# Editing a nanobody against FliT

The surface this nanobody covered on FliT, a flagellar protein from Gammaproteobacteria, was mostly helical. It combined nonpolar side chains with charged ones, and took in a short loop between helices and the end of the chain. All structures and binding effects described here were predicted by computation, and none was measured.

Target sequence: MPSRQQHWEAIVALSRRMQSLAREGQWDEVTALELQRRNDMEAFFSRQVTADEAEFIAEGIREVMDLDRETMVRCAAAREETGKQAGVVHQGRRMEAAYNGNR

Starting nanobody: QVQLVESGGGLVQAGASLRLSCAASGSTADYVLQIFGWYRQAPGKQRELVAAIRVVFGIKNYADSVKGRFTISRDRAKNMVYLQMNSLKPEDTAVYYCNFRGWDRGKSEESWGQGTQVTVSS

Backbone model:
């Protein structure tokens, strides 16, 4: 079983992979990884955050936000060029929905 | 310092609904990791988590005993957190507390509200 921190780092690594795939225009794969990351985050956060893990979680959140910002910009540009790519449109809506719950 | 004030408790019959509100004031946005929670404590029992929301990603968690009946939500503009409680049962009787935990760059805060009583009669 991976440690709590190793589990969190794997979640953050999904965001790095998403950014890499977004740079290559592989939008269906970005969508699949976003769903995987969402499911992993739900599982991870089913336990309460303890004081000794709060700092590494916060640092990972900051990194994910930075990575997602680039992915969202690229998604918006691709969406403008082709409205037919359902994966690209779908990914943009999913990321907006995730952040809208924090407004 | 974050301050929390709960409201919306009361006496209701089994099967009824209540909506608890938690008004948050202070600098909650200063923290990258922000968690709002509803806890409850019945007489003679330990305080237990009922529901939590992780603000940045909107991830919600519920105790098994309330899944499908309770919903936690947040109104960012009003800095409010809610607990919608449907299909209430006598075993939901407790004092309900709002909780905030924030963390950023070694800075941390935990705040509790005063509690609001919920009583469910059979």
């Amino acid at each position: 079983m991976p440690s709590r921190q190793q589990h969190w780092e794997a979640i953050v690594a999904l965001s790095r992979r998403m950014q890499s795939l977004a740079r290559e225009g592989q939008w269906d794969e970005v969508t699949a990884l976003e769903l995987q990351r969402r499911n992993d985050m739900e599982a991870f956060f089913s336990r309460q955050v303890t004081a000794d893990e709060a700092e590494f979680i916060a640092e990972g959140i900051r990194e994910v936000m930075d990575l997602d910002r680039e992915t969202m910009v690229r998604c918006a540009a691709a969406r403008e060029e082709t409205g037919k790519q359902a994966g690209v449109v779908h990914q943009g809506r999913r990321m907006e929905a995730a952040y809208n719950g924090n407004r | 310092q974050v301050q929390l004030v709960e409201s919306g408790g009361g006496l209701v019959q089994a099967g009824a609904s209540l909506r608890l509100s938690c008004a948050a004031s202070g600098s909650t946005a200063d923290y990258v990791l922000q968690i709002f929670g509803w806890y409850r404590q019945a007489p003679g029992k330990q305080r237990e988590l009922v529901a939590a929301i992780r603000v940045v990603f909107g991830i919600k968690n519920y105790a098994d005993s309330v899944k499908g009946r309770f919903t936690i939500s947040r109104d960012r503009a009003k800095n409010m957190v809610y607990l919608q409680m449907n299909s209430l049962k006598p075993e939901d009787t407790a004092v309900y507390y709002c909780n905030f935990r924030g963390w950023d760059r070694g800075k941390s805060e935990e705040s509790w509200g005063q509690g609001t009583q919920v009583t469910v009669s059979s």

Residues are numbered sequentially along each chain, without an antibody numbering scheme. Every edit was made in the binder, and each variant was built from and compared with the running best, initially the starting design.

## L33Q, N61S, R101S and D104N

The first variant combined L33Q, N61S, R101S and D104N, and predicted binding was greatly reduced. Binder L33 in CDR1 had rested against target A54, I57 and I61, while N61 in CDR2 only grazed the target. In CDR3, R101 had hydrogen-bonded to the backbone of target V49, and D104 had formed a salt bridge with target R62. Giving up nonpolar contact and charge together may have been costly, but the variant could not be placed reliably.

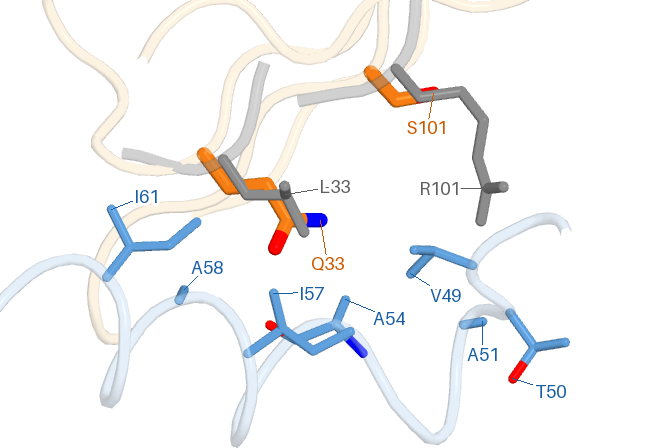
L33Q and R101S near target V49, A54, I57 and I61, with old side chains in gray, new ones in orange and target residues in blue. Throughout, dashed lines are the polar contacts of just the one model drawn; the description keeps to bonds found in a majority of the models.

## Q34K, I59L and N61R

Together, Q34K, I59L and N61R reduced predicted binding. Binder Q34 in CDR1 had made no lasting contact, whereas I59 in CDR2 had lain against target M41, E42 and F45. The edits added positive charge and reshaped a nonpolar side chain. With the resulting pose uncertain, the contacts offered no explanation.

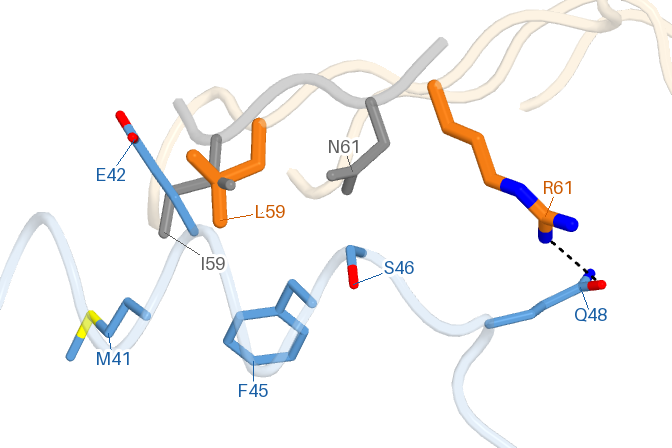
I59L and N61R beside target M41, E42, F45, S46 and Q48.

## V55D, N61F, R101M and D104Y

Predicted binding was sharply reduced by V55D, N61F, R101M and D104Y. Binder V55 in CDR2, which had touched target N102, became acidic. Methionine could not reproduce arginine's hydrogen bonding, nor tyrosine the salt bridge to target R62. No dependable pose emerged to separate these effects.

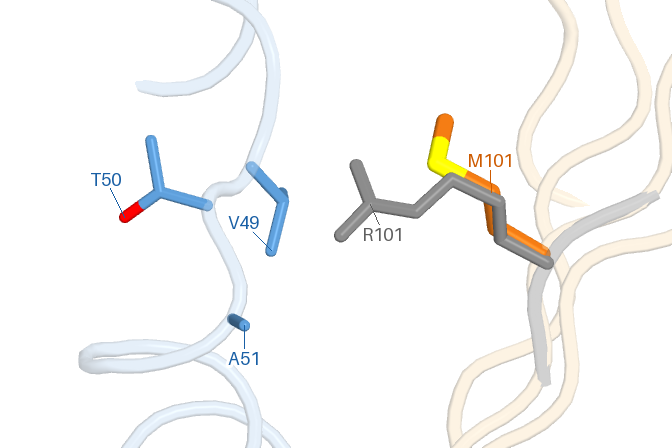
R101M near target V49, T50 and A51, with the variant laid onto the earlier design's pose.

## N61V, W103L and R105T

With N61V, W103L and R105T, predicted binding was much reduced. In the binder's CDR3, W103 had covered target A54 and E55, and R105 had leaned on target R62 despite their like charges. Any relief from repulsion may have been outweighed by shrinking both side chains, although the new arrangement was unresolved.

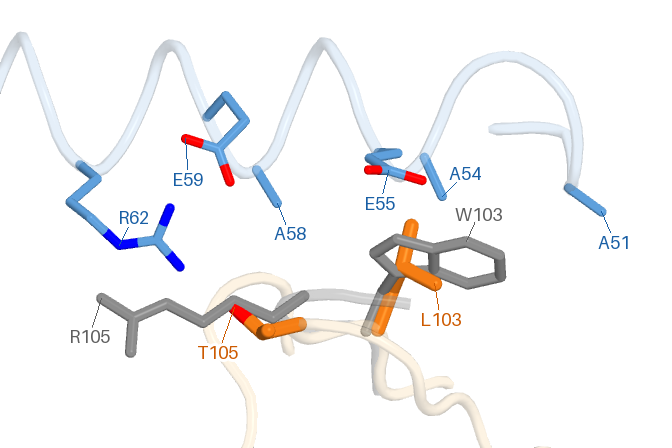
W103L and R105T near target A54, E55 and R62, with the variant laid onto the earlier design's pose.

## I35D, R54L, N61F and R101K

The set I35D, R54L, N61F and R101K reduced predicted binding by a wide margin. Binder I35 in CDR1 had touched target V49, and R54 in CDR2 had rested on target F45 and hydrogen-bonded to its backbone. Burying an aspartate beside valine is usually unfavorable, but without a trustworthy pose it was only one suspect.

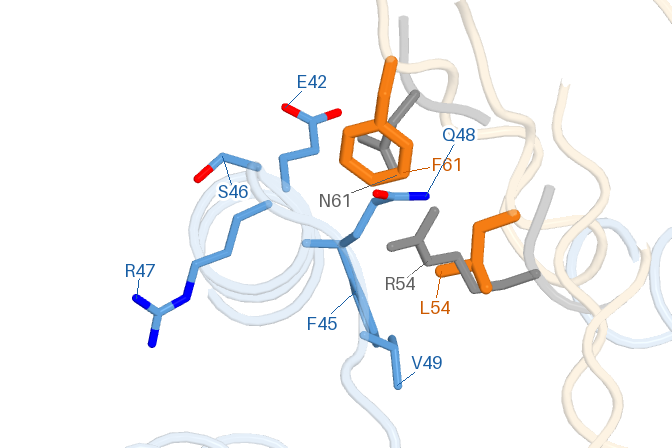
N61F and R54L along target E42, F45, S46 and Q48.

## I59R

On its own, I59R greatly reduced predicted binding. The binder's isoleucine had fitted against target M41, E42 and F45, and the arginine variant had no well-defined pose. Although E42 offered an opposite charge, the methionine and phenylalanine probably made this site better suited to a nonpolar side chain.

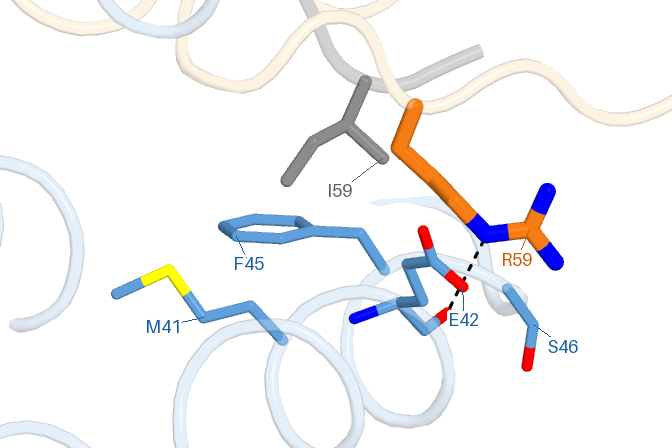
I59R beside target M41, E42, F45 and S46.

## L33I, F57Y, G58W and N61Q

A large reduction in predicted binding followed L33I, F57Y, G58W and N61Q. Binder F57 in CDR2 had sat among target M41, I61 and V64, and neighboring G58 had no stable contact. A hydroxyl in that greasy patch, a bulky replacement for flexible glycine, or altered branching at binder position 33 could each have hurt. The placement was too uncertain to tell.

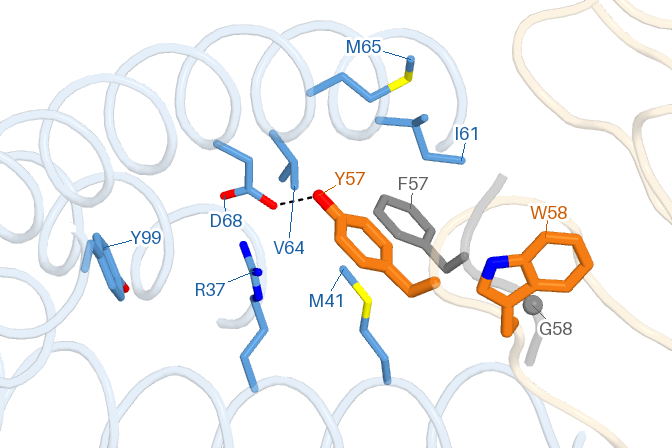
F57Y and G58W near target R37, M41, I61, V64 and M65.

## V32P, V55P and V56L

Predicted binding was reduced with V32P, V55P and V56L. Binder V32 in CDR1 had met target A58 and I61. V56 in CDR2 had met target I61 and M65, and its backbone hydrogen-bonded to target N102. Proline restricts the backbone and may have distorted these loops, though no reliable pose confirmed it.

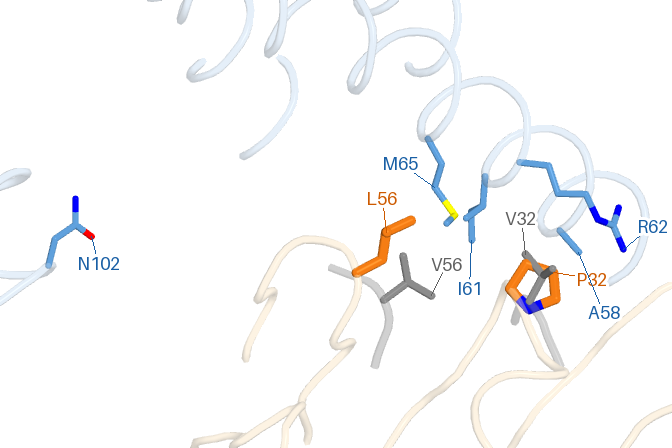
V56L and V32P near target A58, I61, M65 and N102.

## R54G, F57K, D104T and R105Y

Combining R54G, F57K, D104T and R105Y left predicted binding heavily reduced. The edits removed the binder side chain over target F45, put a charge where phenylalanine had met nonpolar residues, and changed both partners of target R62. Any of these might explain why the variant found no convincing position.

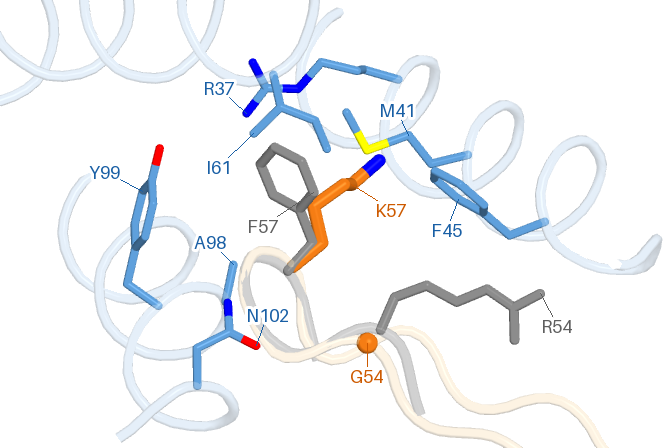
F57K and R54G near target M41, F45 and I61, with the variant laid onto the earlier design's pose.

## V32T, R54M and I59L

With V32T, R54M and I59L, predicted binding was greatly improved. Binder T32 kept valine's contacts with target A58 and I61, and added a hydrogen bond to target R62. M54 gave up arginine's hydrogen bond but lay against both target F45 and I61, a setting that plausibly suited a flexible, uncharged side chain. L59 retained target M41, E42 and F45, and binder N61 settled against target S46. No edit could be credited alone, and all were carried into the new running best.

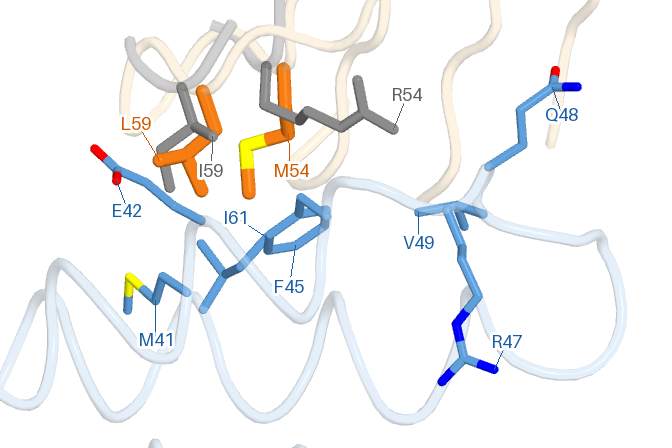
I59L and R54M near target M41, E42, F45 and I61.

## T32F, M54W, V56Y and F57L

The edits T32F, M54W, V56Y and F57L greatly reduced predicted binding. They crowded larger rings into binder positions around target I61, removed the hydroxyl that could bond to target R62, and shrank binder F57. Overfilling was a possible cause, but the pose was unreliable.

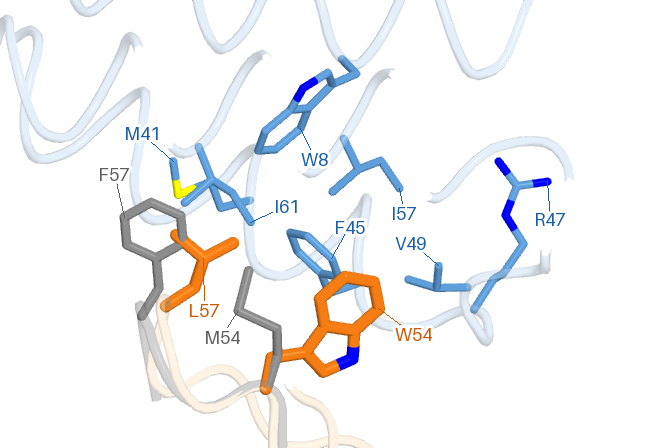
M54W and F57L near target M41, F45 and I61, with the variant laid onto the earlier design's pose.

## N61R

Made alone, N61R improved predicted binding. The binder's asparagine had touched target S46, whereas arginine stretched along target F45, S46, R47 and Q48 and hydrogen-bonded to the backbone of F45. Binder F57 also gained target Y99, while framework L49 lost target Q48 and M54 lost target I61.

Arginine's reach and hydrogen-bond donors probably suited this helix end and loop. The same edit had appeared in a variant with reduced predicted binding, so its effect seemed to depend on the surrounding sequence. It joined the running best.

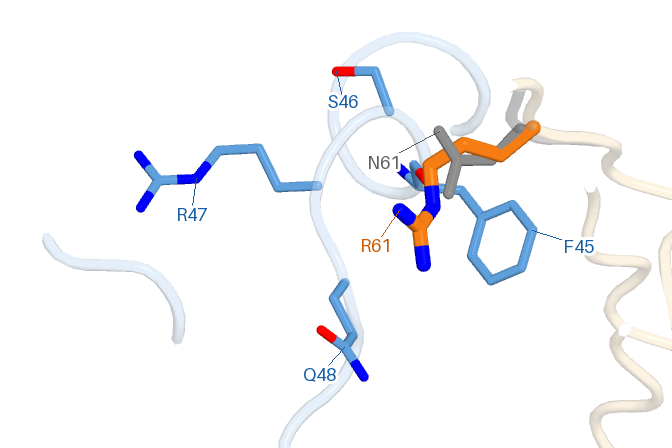
N61R beside target F45, S46, R47 and Q48.

## I35L, F57L, R61G and R101K

Predicted binding was strongly reduced by I35L, F57L, R61G and R101K. Both new binder leucines kept their predecessors' partners. G61, however, only skimmed the target, and K101 lost the hydrogen bond to the backbone of target V49. Despite some new contacts elsewhere, binder L33 also slipped off target I61, and R105 off target R62. Losing the arginines' hold on the target backbone was a plausible cause, though it was not isolated.

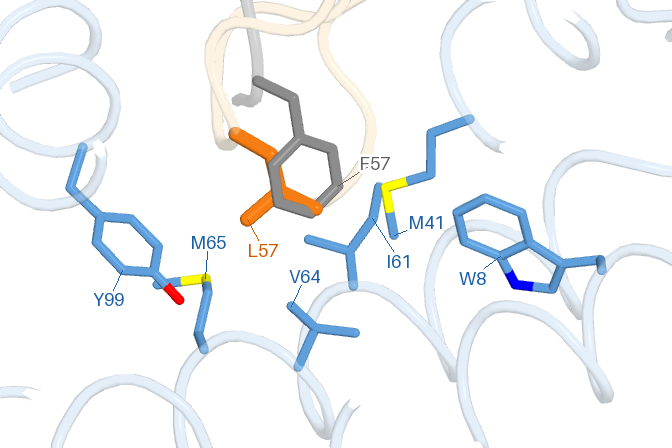
F57L among target M41, I61, V64 and Y99.

## A52V

The single edit A52V reduced predicted binding. Binder A52 in CDR2 had brushed target F45, but the larger valine made no consistent contact, and binder I35 and R61 both lost their packing against F45. The added bulk may have displaced its neighbors.

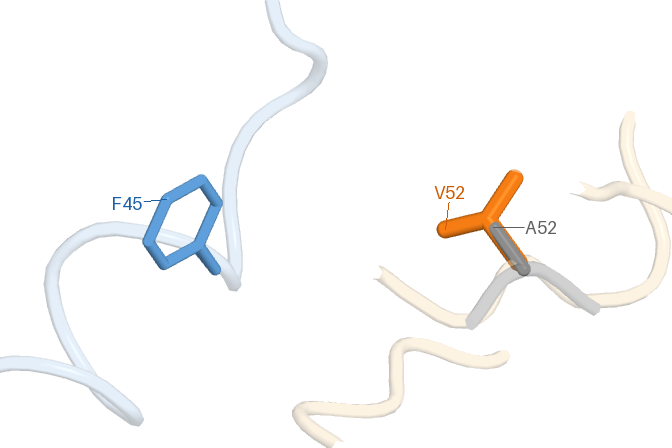
A52V next to target F45.

## M54I

Predicted binding was reduced by M54I. The binder's isoleucine still touched target F45, but binder I35 and R61 no longer rested against it. Binder F57 traded target V64 for W8 and F45. Branching close to the backbone may have disturbed a cluster that flexible methionine accommodated.

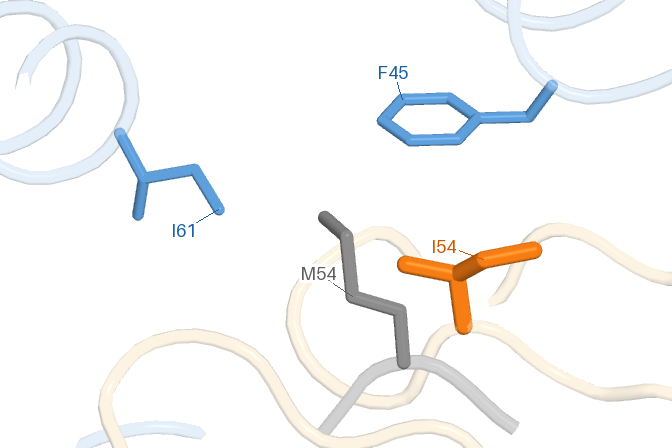
M54I near target F45 and I61.

## I35L

I35L left predicted binding essentially unchanged. The binder's leucine met target F45 and V49 just as isoleucine had, suggesting that either nonpolar shape fitted. This also made I35L an unlikely cause of the earlier loss in combination. The running best kept isoleucine.

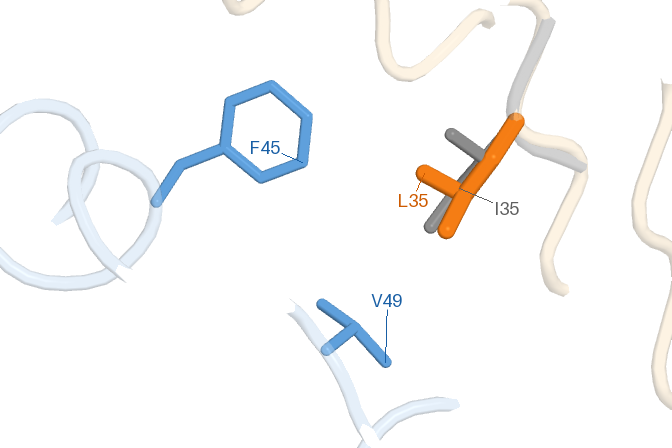
I35L beside target F45 and V49.

## T32I, Q34K, G58D and G102A

The combination T32I, Q34K, G58D and G102A improved predicted binding. Binder I32 let go of target R62, kept A58 and I61, reached M65, and hydrogen-bonded through its backbone to target N102. Binder K34 lay against N102 and bonded to its backbone, and V55 also gained contact with it. The backbone of binder D58 bonded to target R38, while A102 in CDR3, like glycine before it, made no regular contact.

A firmer hold on the target's C-terminal end may have helped, but individual contributions were unknown. All the edits entered the running best. It now held Q34K, I59L and N61R, which together had reduced predicted binding in the starting design.

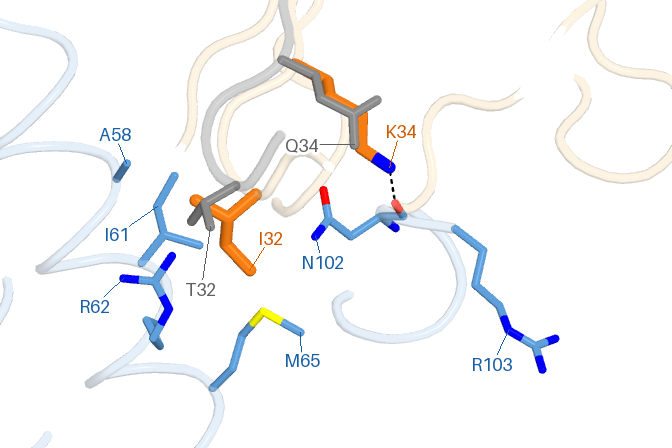
T32I and Q34K near target A58, I61, M65 and N102.

## L33S

With L33S alone, predicted binding was greatly reduced. The binder's leucine had spanned target A54, I57, A58 and I61, whereas serine only just reached the last two. Binder I32 and M54 gained contacts, but I32 lost target A58, and I35 lost target F45 and V49. A small polar residue probably left the patch unfilled and unsettled its neighbors.

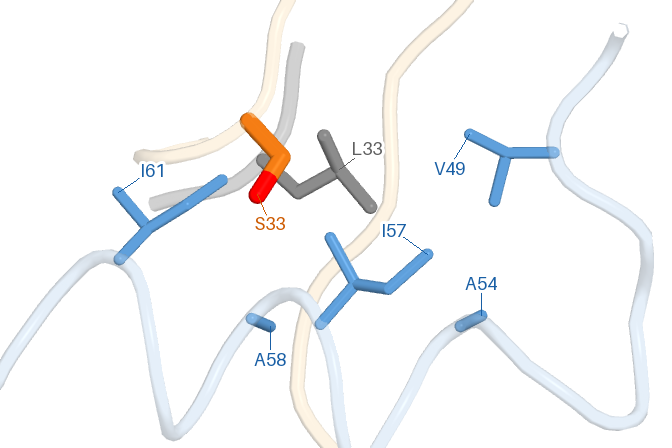
L33S near target A54, I57, A58 and I61.

## The final design

The best design overall came from the T32I, Q34K, G58D and G102A variant. Relative to the start, it carried V32I, Q34K, R54M, G58D, I59L, N61R and G102A. Its predicted binding was greatly improved, and its interface was modelled with confidence.

Final nanobody: QVQLVESGGGLVQAGASLRLSCAASGSTADYILKIFGWYRQAPGKQRELVAAIMVVFDLKRYADSVKGRFTISRDRAKNMVYLQMNSLKPEDTAVYYCNFRAWDRGKSEESWGQGTQVTVSS

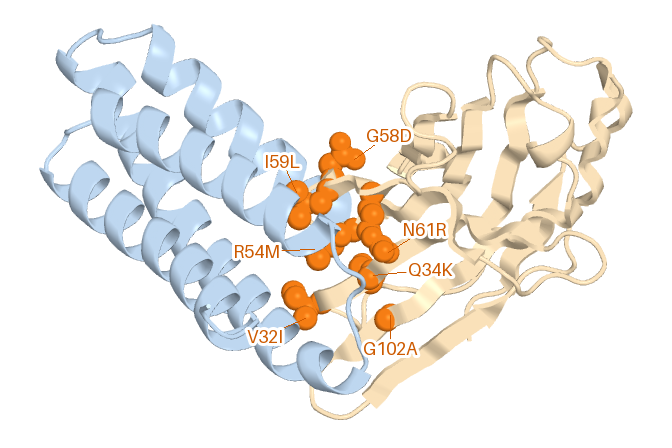
The whole final complex, with the target in pale blue, the binder in pale orange and side chains that differ from the start as orange spheres.

## What FliT wants from a binder

The predictions favored a closely fitted nonpolar center. Binder I32 and L33 covered the target helix around A58 and I61, while V56 and F57 extended that cover across target I61, M41 and V64. Around target F45, the preferred binder residues were flexible methionine at 54, small alanine at 52, isoleucine or leucine at 35, and a nonpolar residue such as leucine at 59.

At the edges, the predictions favored long hydrogen-bond donors that reached the target backbone. Binder R61, the best supported by a single edit, bonded to target S46 in the final model. Binder R101 reached target V49, and K34 and framework R74 and R76 held the target's C-terminal end. Binder W103 against target V49 and A54, and the D104 salt bridge to target R62, also persisted, though neither was tested alone.

The clearest things to avoid in the binder were a small polar residue at 33, arginine at 59, and side chains branched near the backbone at 52 or 54. Edits seen only in groups deserved more cautious judgment, since some that accompanied reduced predicted binding in one sequence belonged to the best design in another.